The starting design is a 64-residue minibinder that lays two helices against its target, an NlpC/P60 domain-containing protein.

Target sequence: MVHWSENYIGSPYEMGSADCARLLGKVRKEVFNLPVPEEIEVDRHSSRLKRVGQMADLVAIYGEQTNDPKEGDAVLMICAGRPGHIGVYCEVNNEKCVLHAMENAGMVVLHKIRELDKFFLKVEGYYKWK

Starting binder sequence: QSPLSFFVNMEKIIKRLEELEDKMDKVFAKIAKKPSEKLIKEAHKLLNEFVKIYDKGRAEKAAQ

Modelled complex:
């Protein structure tokens, strides 16, 4: 049986139309039949104080932080020293993975969570869908 | 924790995060031109430090 994530791998990245947040919404709707969250644009001109934890605050509107994620849960990451990167938790062949649209890769990729270090990614937290 | 203590702590954290972002941008630009084991190790060192300081900022903000 082919895992559902395979339908997304290689999809082109496009800022504003096919980025990390939009992939999460797309998977939420198409795979899990959940409401698509209203898109909240990150305020890049906000105060410096606001920058810390901004994406975690936005995700918490729709989710609850968890240490035991399930498929379709959000994976919040720091990507190459930039917080606010988000992906979708997957389990493929008994391996914990994240599906995410990466600007640097130009596409949606699937990474094993235990291998994120070699791609300069760190998990900030997991969020269960409400 | 007092409101003044929060402001002072957060200003130090944000300044350090900005310094780390600048350093990481320079290292990643060098890796893009010519990767090396030394540059990759430096990038991981900076990223690990960034995460540590960022976690402090999240904790400080949550405690307010």
């Amino acid at each position: 049986m082919v895992h559902w994530s395979e339908n997304y791998i290689g999809s082109p990245y496009e800022m504003g139309s096919a980025d990390c947040a939009r992939l999460l919404g797309k998977v939420r709707k198409e795979v899990f039949n959940l409401p698509v969250p209203e898109e909240i644009e990150v305020d890049r001109h906000s105060s410096r104080l606001k920058r810390v934890g901004q994406m975690a605050d936005l995700v918490a509107i729709y989710g609850e932080q968890t240490n035991d994620p399930k498929e379709g849960d959000a994976v919040l990451m720091i990507c190459a020293g930039r917080p606010g990167h988000i992906g979708v938790y997957c389990e493929v062949n008994n391996e914990k993975c994240v599906l995410h649209a990466m600007e640097n890769a130009g596409m949606v990729v699937l990474h094993k969570i235990r291998e994120l270090d070699k791609f300069f990614l760190k998990v900030e937290g997991y969020y269960k869908w409400k | 924790q007092s409101p003044l203590s929060f402001f002072v702590n957060m200003e130090k954290i944000i300044k350090r995060l900005e310094e780390l972002e600048d350093k990481m941008d320079k290292v990643f630009a060098k890796i893009a031109k010519k990767p090396s084991e030394k540059l990759i190790k430096e990038a991981h060192k900076l990223l690990n430090e960034f995460v540590k300081i960022y976690d402090k900022g999240r904790a400080e903000k949550a405690a307010q």

On helix 1, binder M10 and I14 cover target L49, while E11, E18 and D25 form salt bridges with target arginines. On helix 2, binder A43, H44 and L47 surround target F120, F50 and Y54 lie on target I78 and P83, and R58 and K61 pair with target E124 and D57. All structures and outcomes described here are computed, and none has been confirmed by experiment. Each design mutates the binder of the incumbent, the best design so far, and is compared with it.

V51E, on helix 2, has a negative predicted effect and is dropped. The valine rests against target K122. Glutamate might seem a natural partner for lysine, but the mutant cannot be placed reliably, which suggests that nonpolar contact with the lysine's long chain is more useful here than an opposite charge.

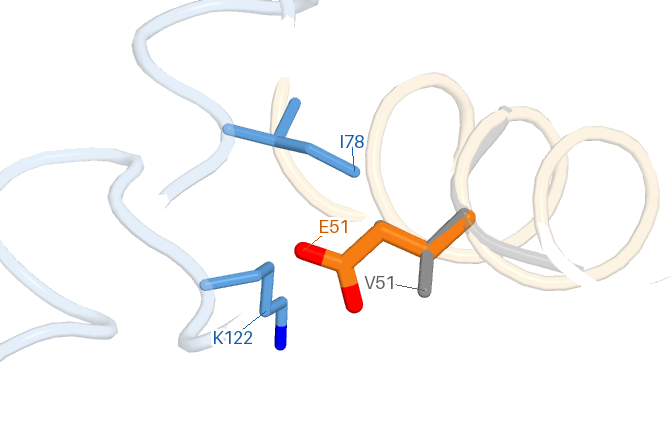
V51E laid onto the earlier design's pose near target I78 and K122, with the old side chain gray, the new one orange and target residues blue. Dashes in these pictures mark polar contacts in a single prediction; the text counts only contacts that most of the models share.

With M10F, on helix 1, predicted affinity is lower. Methionine lies across target L49 and V52, whereas the phenylalanine variant has an uncertain binding mode. Both residues are hydrophobic, so the difficulty may be shape, since a rigid ring adapts less readily than a flexible chain.

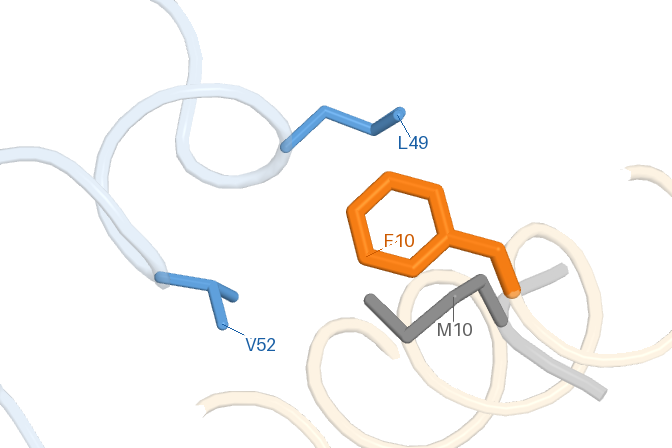
M10F beside target L49 and V52.

For E21Q, on helix 1, the predicted effect is strongly positive, and this design becomes the incumbent. Glutamate leans on target R82 without forming a salt bridge. Glutamine keeps that contact and adds a hydrogen bond to the backbone of target G81. Its amide can donate to a backbone carbonyl, as a carboxylate cannot, and this probably accounts for the gain.

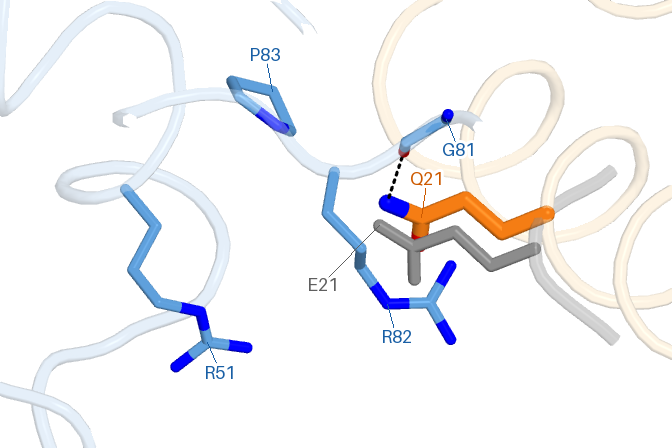
E21Q with target R51, G81, R82 and P83.

Y54R, on helix 2, gives much lower predicted affinity. The tyrosine contacts target V52, I78, P83 and E124 and hydrogen-bonds to the backbone of target G53. With arginine, no dependable complex emerges. A charged group is presumably a poor substitute for a ring in this largely nonpolar site, even with a glutamate nearby.

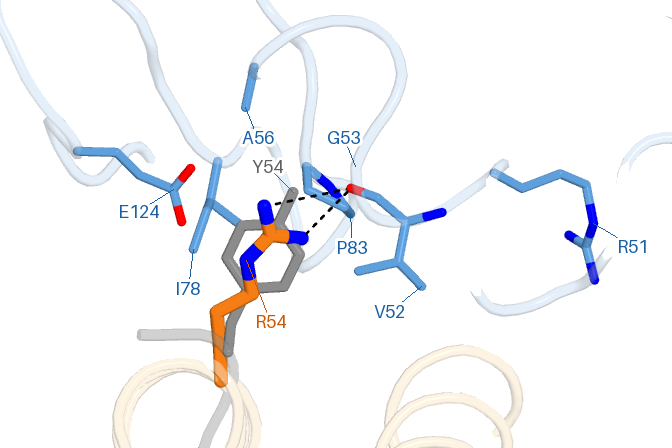
Y54R among target R51, V52, G53, A56, I78, P83 and E124.

Together, E11S and F28R on helix 1 have a large negative predicted effect. In the incumbent, binder E11 only grazes target R48, while F28 sits against target A80 and F120. The double mutant's position is unresolved. Putting a charge on that hydrophobic patch is the likelier cause, although the two mutations are not separated.

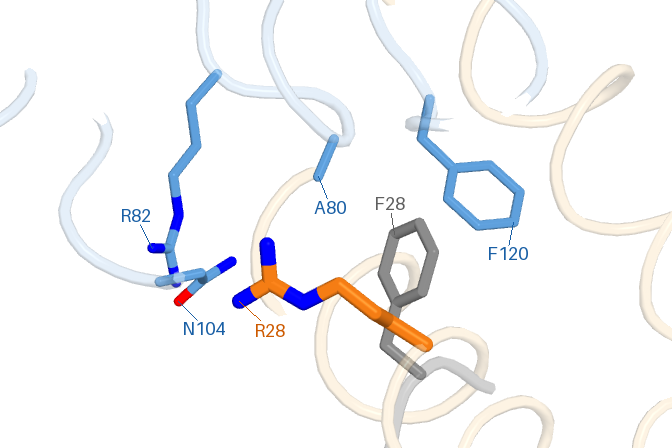
F28R with target A80, R82, N104 and F120.

Predicted affinity is far lower for R58I, on helix 2. The arginine lies along target E124, forms a salt bridge with it and hydrogen-bonds to target Y127. Isoleucine can make neither polar interaction, which may be why the variant has no well-defined placement.

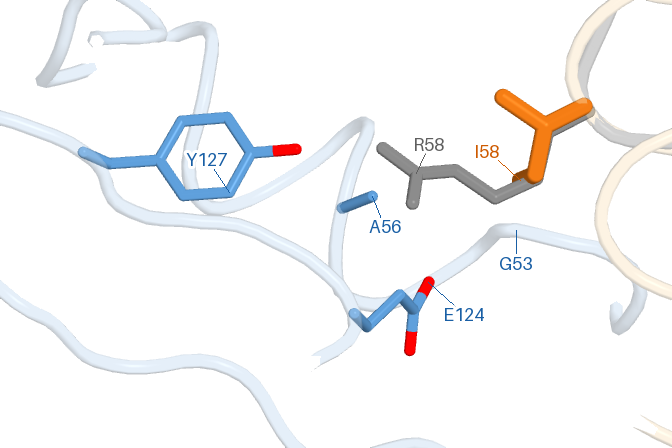
R58I laid onto the earlier design's pose, near target G53, A56, E124 and Y127.

The predicted effect of Q21D is strongly negative. The glutamine's hydrogen bond to target G81 and its contact with target R82 give way to an uncertain arrangement. Aspartate is shorter and, like the original glutamate, lacks a side-chain donor. The three residues together suggest that a neutral amide suits this position better than an acid, despite the neighbouring arginine.

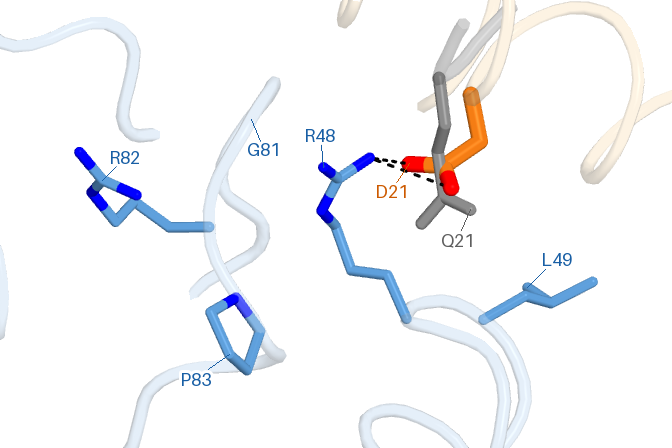
Q21D with target R48, L49, G81, R82 and P83.

Combining H44V and R58H, both on helix 2, leaves predicted affinity much lower. Binder H44 touches target D117 and F120, and R58 engages target E124 and Y127, but the mutant cannot be docked with confidence. Histidine is shorter than arginine and mostly uncharged, so a lost salt bridge is plausible, though the valine may also contribute.

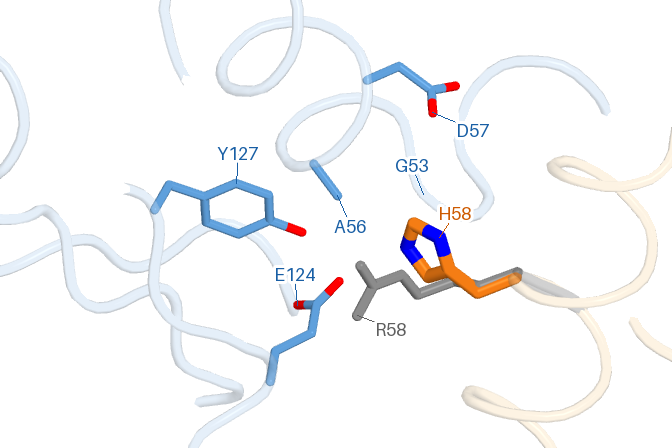
R58H laid onto the earlier design's pose, near target G53, A56, D57, E124 and Y127.

R58S has a large negative predicted effect. Serine merely brushes target V52, G53 and E124, so the salt bridge and the hydrogen bond to target Y127 disappear. Binder K61 also stops resting on target V52. With nonpolar, aromatic and small polar replacements all disfavored, position 58 appears to need arginine's reach and positive charge.

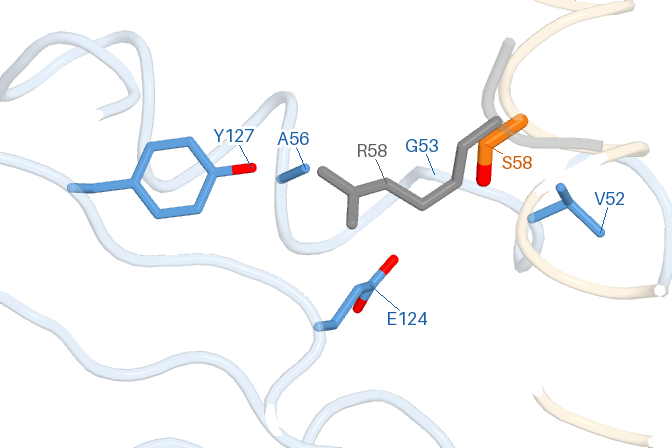
R58S with target V52, G53, A56, E124 and Y127.

For M24Q, on helix 1, predicted affinity is far lower. Methionine lies against target G81, and the glutamine variant settles into no reliable orientation. The two side chains are similar in length, which points to polarity as the problem: an amide enclosed here may give up water without finding a partner.

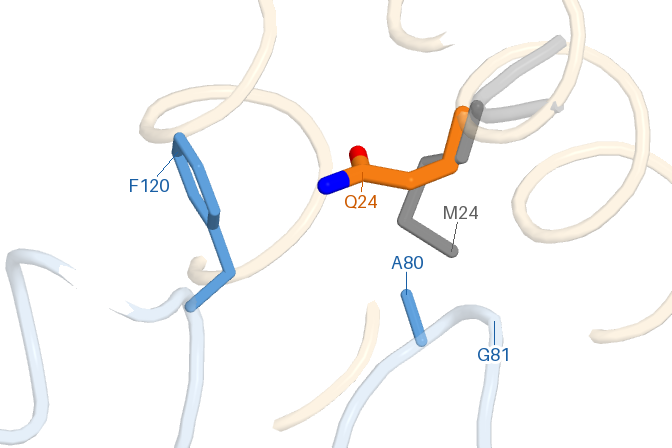
M24Q near target A80, G81 and F120.

The helix 1 pair D25A and F28L has a negative predicted effect. Alanine gives up the salt bridge to target R82, and leucine keeps the contact with target F120 but not A80. Elsewhere, binder M24 leaves target G81, and binder L47 and N48 leave target K122. New contacts from binder H44, V51 and R58, to target D117, I78 and D57 respectively, apparently do not compensate. Either mutation could be responsible.

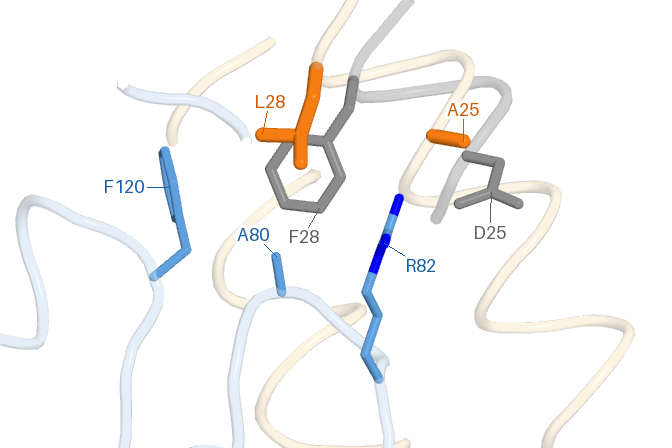
F28L and D25A with target A80, R82 and F120.

E18F, on helix 1, yields lower predicted affinity. Glutamate forms a salt bridge with target R48, whereas phenylalanine lies on target R48, L49 and V52 and makes a backbone hydrogen bond with that arginine. Binder Q21 and D22 also engage it. However, binder M10 loses contact with target V52, and binder Y54 and K61 lose their hydrogen bonds to the backbone of target G53 and V52. The ring seems to gain its contacts at the expense of others around this loop.

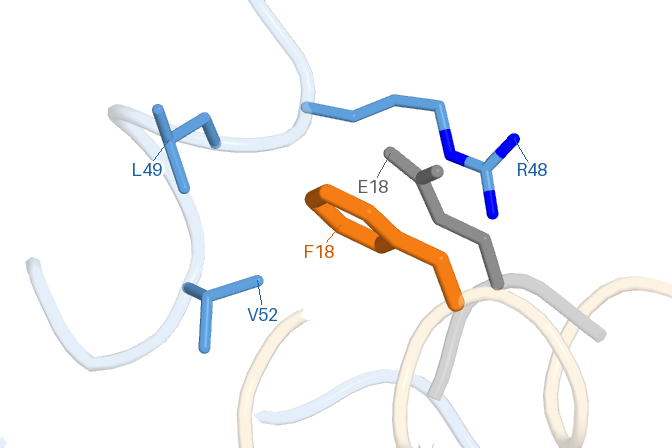
E18F against target R48, L49 and V52.

With P3A on helix 1 and D55F on helix 2, the predicted effect is positive, and both mutations pass into the incumbent. Position 3 makes no lasting target contact before or after. Aspartate 55 has none either, but phenylalanine there rests on target E124, while binder H44 loses its contact with target D117. Added packing, or removal of an acid near E124, could explain the gain, but an indirect contribution from P3A cannot be excluded.

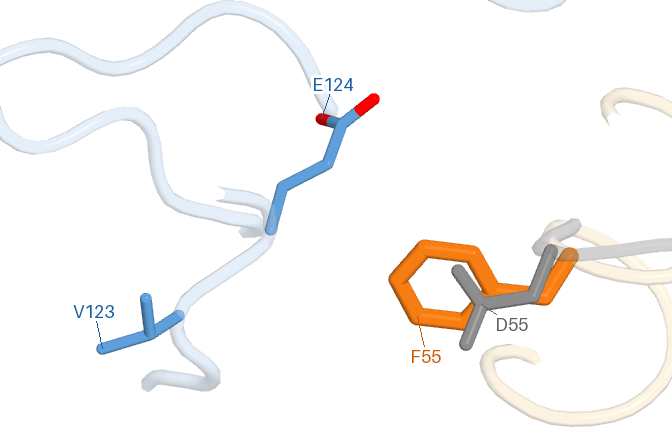
D55F beside target V123 and E124.

F55H results in lower predicted affinity. Histidine hardly reaches target E124, where phenylalanine sits steadily. Binder Y54 also loses its hydrogen bond to target G53, R58 its packing against target E124, and K61 its packing against target V52. The smaller, more polar ring may unsettle this stretch of helix 2.

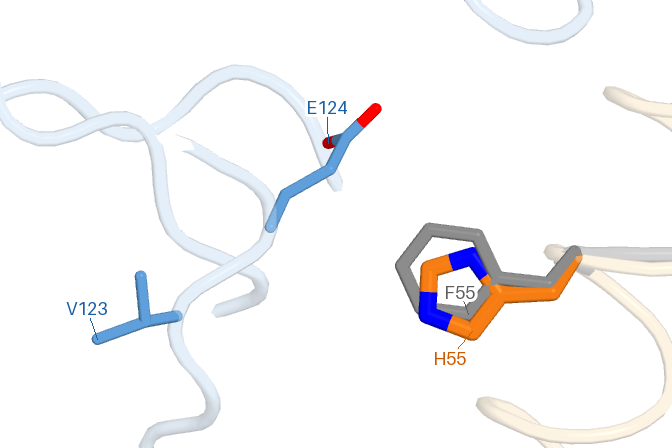
F55H beside target V123 and E124.

F55N with K61R, both on helix 2, leaves predicted affinity essentially unchanged, and the incumbent stays. Asparagine loses the contact with target E124. Arginine reproduces the lysine's interactions: hydrogen bonds to the backbone of target K50 and V52, packing on V52, and a salt bridge with target D57. Either the arginine offsets a loss at position 55, or the phenyl ring matters less than the histidine result implies.

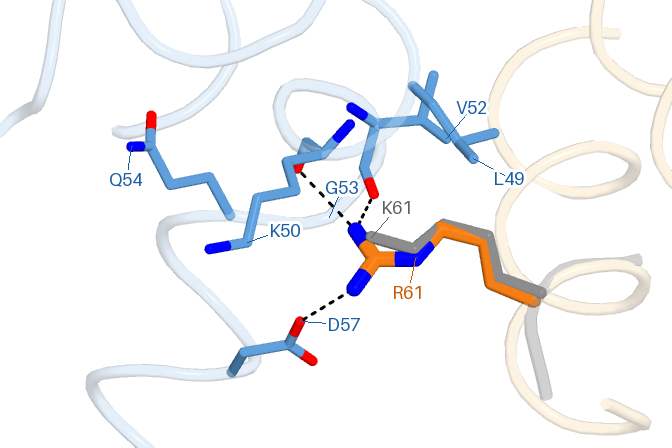
K61R with target L49, K50, V52, G53, Q54 and D57.

For I14R on helix 1 with L47I on helix 2, the predicted effect is strongly negative. Binder I14 covers target R48, L49 and V52, but arginine holds none of them. Isoleucine at 47 still touches target F120 and K122, as leucine does. The binder shifts, pulling its F6 off target L49 and its M10 off both L49 and V52. A charge in this hydrophobic cluster, close to a target arginine, is the more probable cause, although neither mutation is tested alone.

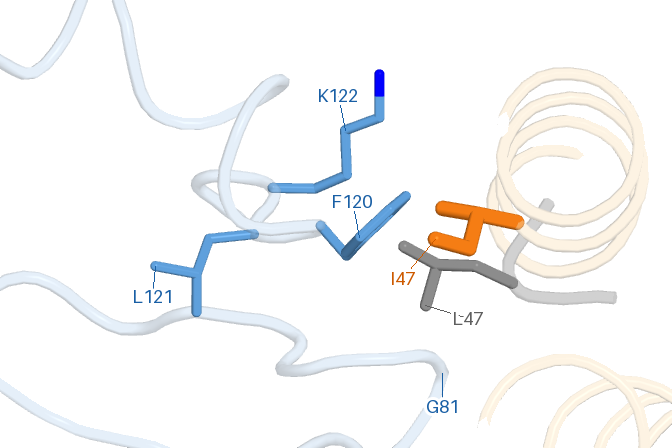
L47I with target G81, F120, L121 and K122.

M24L gives higher predicted affinity and is carried into the incumbent. Methionine lies against target G81, while leucine only skims target A80 and G81, so the contacts do not explain the gain. Considered alongside M24Q, the result suggests that the position prefers a nonpolar residue, and leucine may help by supporting the binder's own fold.

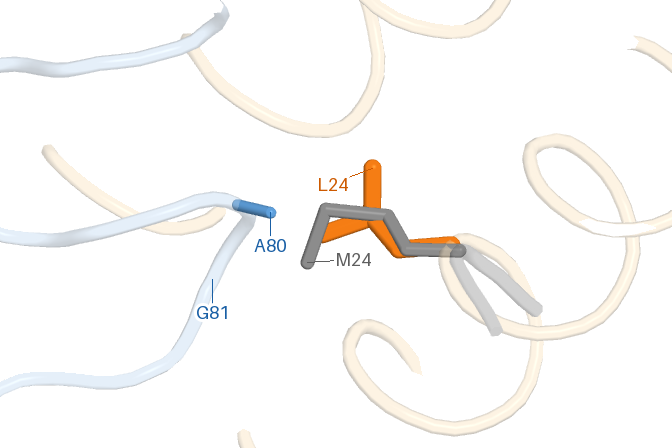
M24L near target A80 and G81.

The predicted effect of K34E, in the binder's connecting loop, and I53L, on helix 2, is roughly neutral, and neither is kept. Neither position makes a persistent target contact before or after mutation. Binder K61 loses its packing on target V52 at no evident cost.

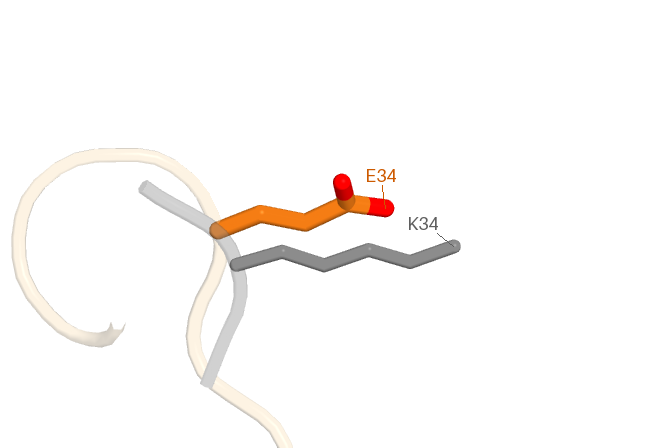
K34E, with no target residue close enough to be drawn.

Q1N, at the binder's N terminus, makes no appreciable difference to predicted affinity, so the incumbent stands. Neither amide stays in contact with the target, and shortening the side chain presumably leaves the interface as it is.

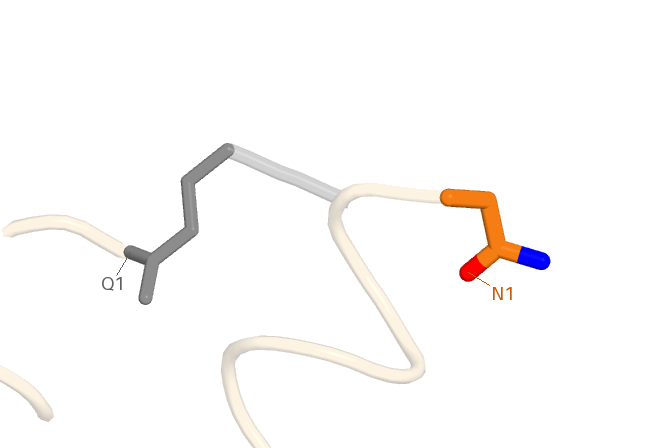
Q1N, with the old binder laid onto the new pose and no target residue close enough to be drawn.

The best design overall carries P3A, E21Q, M24L and D55F. Its predicted affinity is much higher than that of the starting design, and its interface is modelled with confidence.

Final binder sequence: QSALSFFVNMEKIIKRLEELQDKLDKVFAKIAKKPSEKLIKEAHKLLNEFVKIYFKGRAEKAAQ

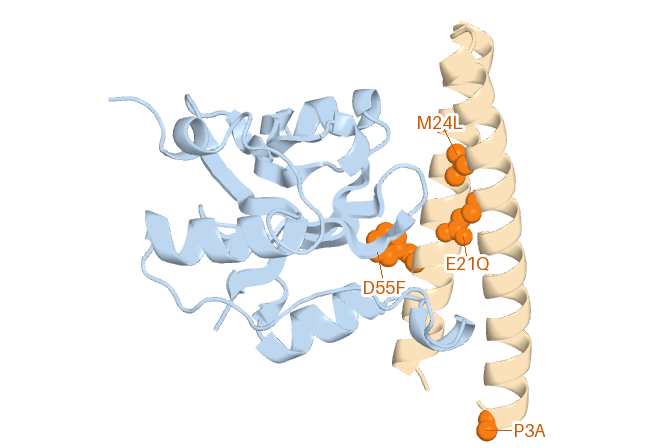
The whole final complex, with the target pale blue, the binder pale orange and the side chains that differ from the start as orange spheres.

For this target, the predictions favor hydrophobic packing secured by a few well-placed polar groups. Binder F6, F7, M10 and I14 cover target L49, with the latter two also reaching V52, and methionine is preferred to phenylalanine at 10. Binder F28, A43, H44 and L47 surround target F120, while F50 and Y54 cover target I78 and P83. The clearest preferences are glutamine at 21 for the backbone of target G81, tyrosine at 54 for its nonpolar site and the backbone of target G53, and arginine at 58 for target E124. Leucine is favored at 24 and valine at 51. Acids at 18 and 25 pair with target R48 and R82, and either lysine or arginine at 61 can pair with target D57. Phenylalanine at 55 is preferred to histidine, though it may not be essential.

The predictions disfavor acids at binder positions 21 and 51, glutamine at 24, arginine at 54, phenylalanine at 18 and shorter, uncharged residues at 58. Arginine at 14 or 28 also looks unfavorable, on evidence from paired mutations only. An opposite charge nearby on the target is not, on these predictions, enough reason to replace a side chain that already packs or hydrogen-bonds well.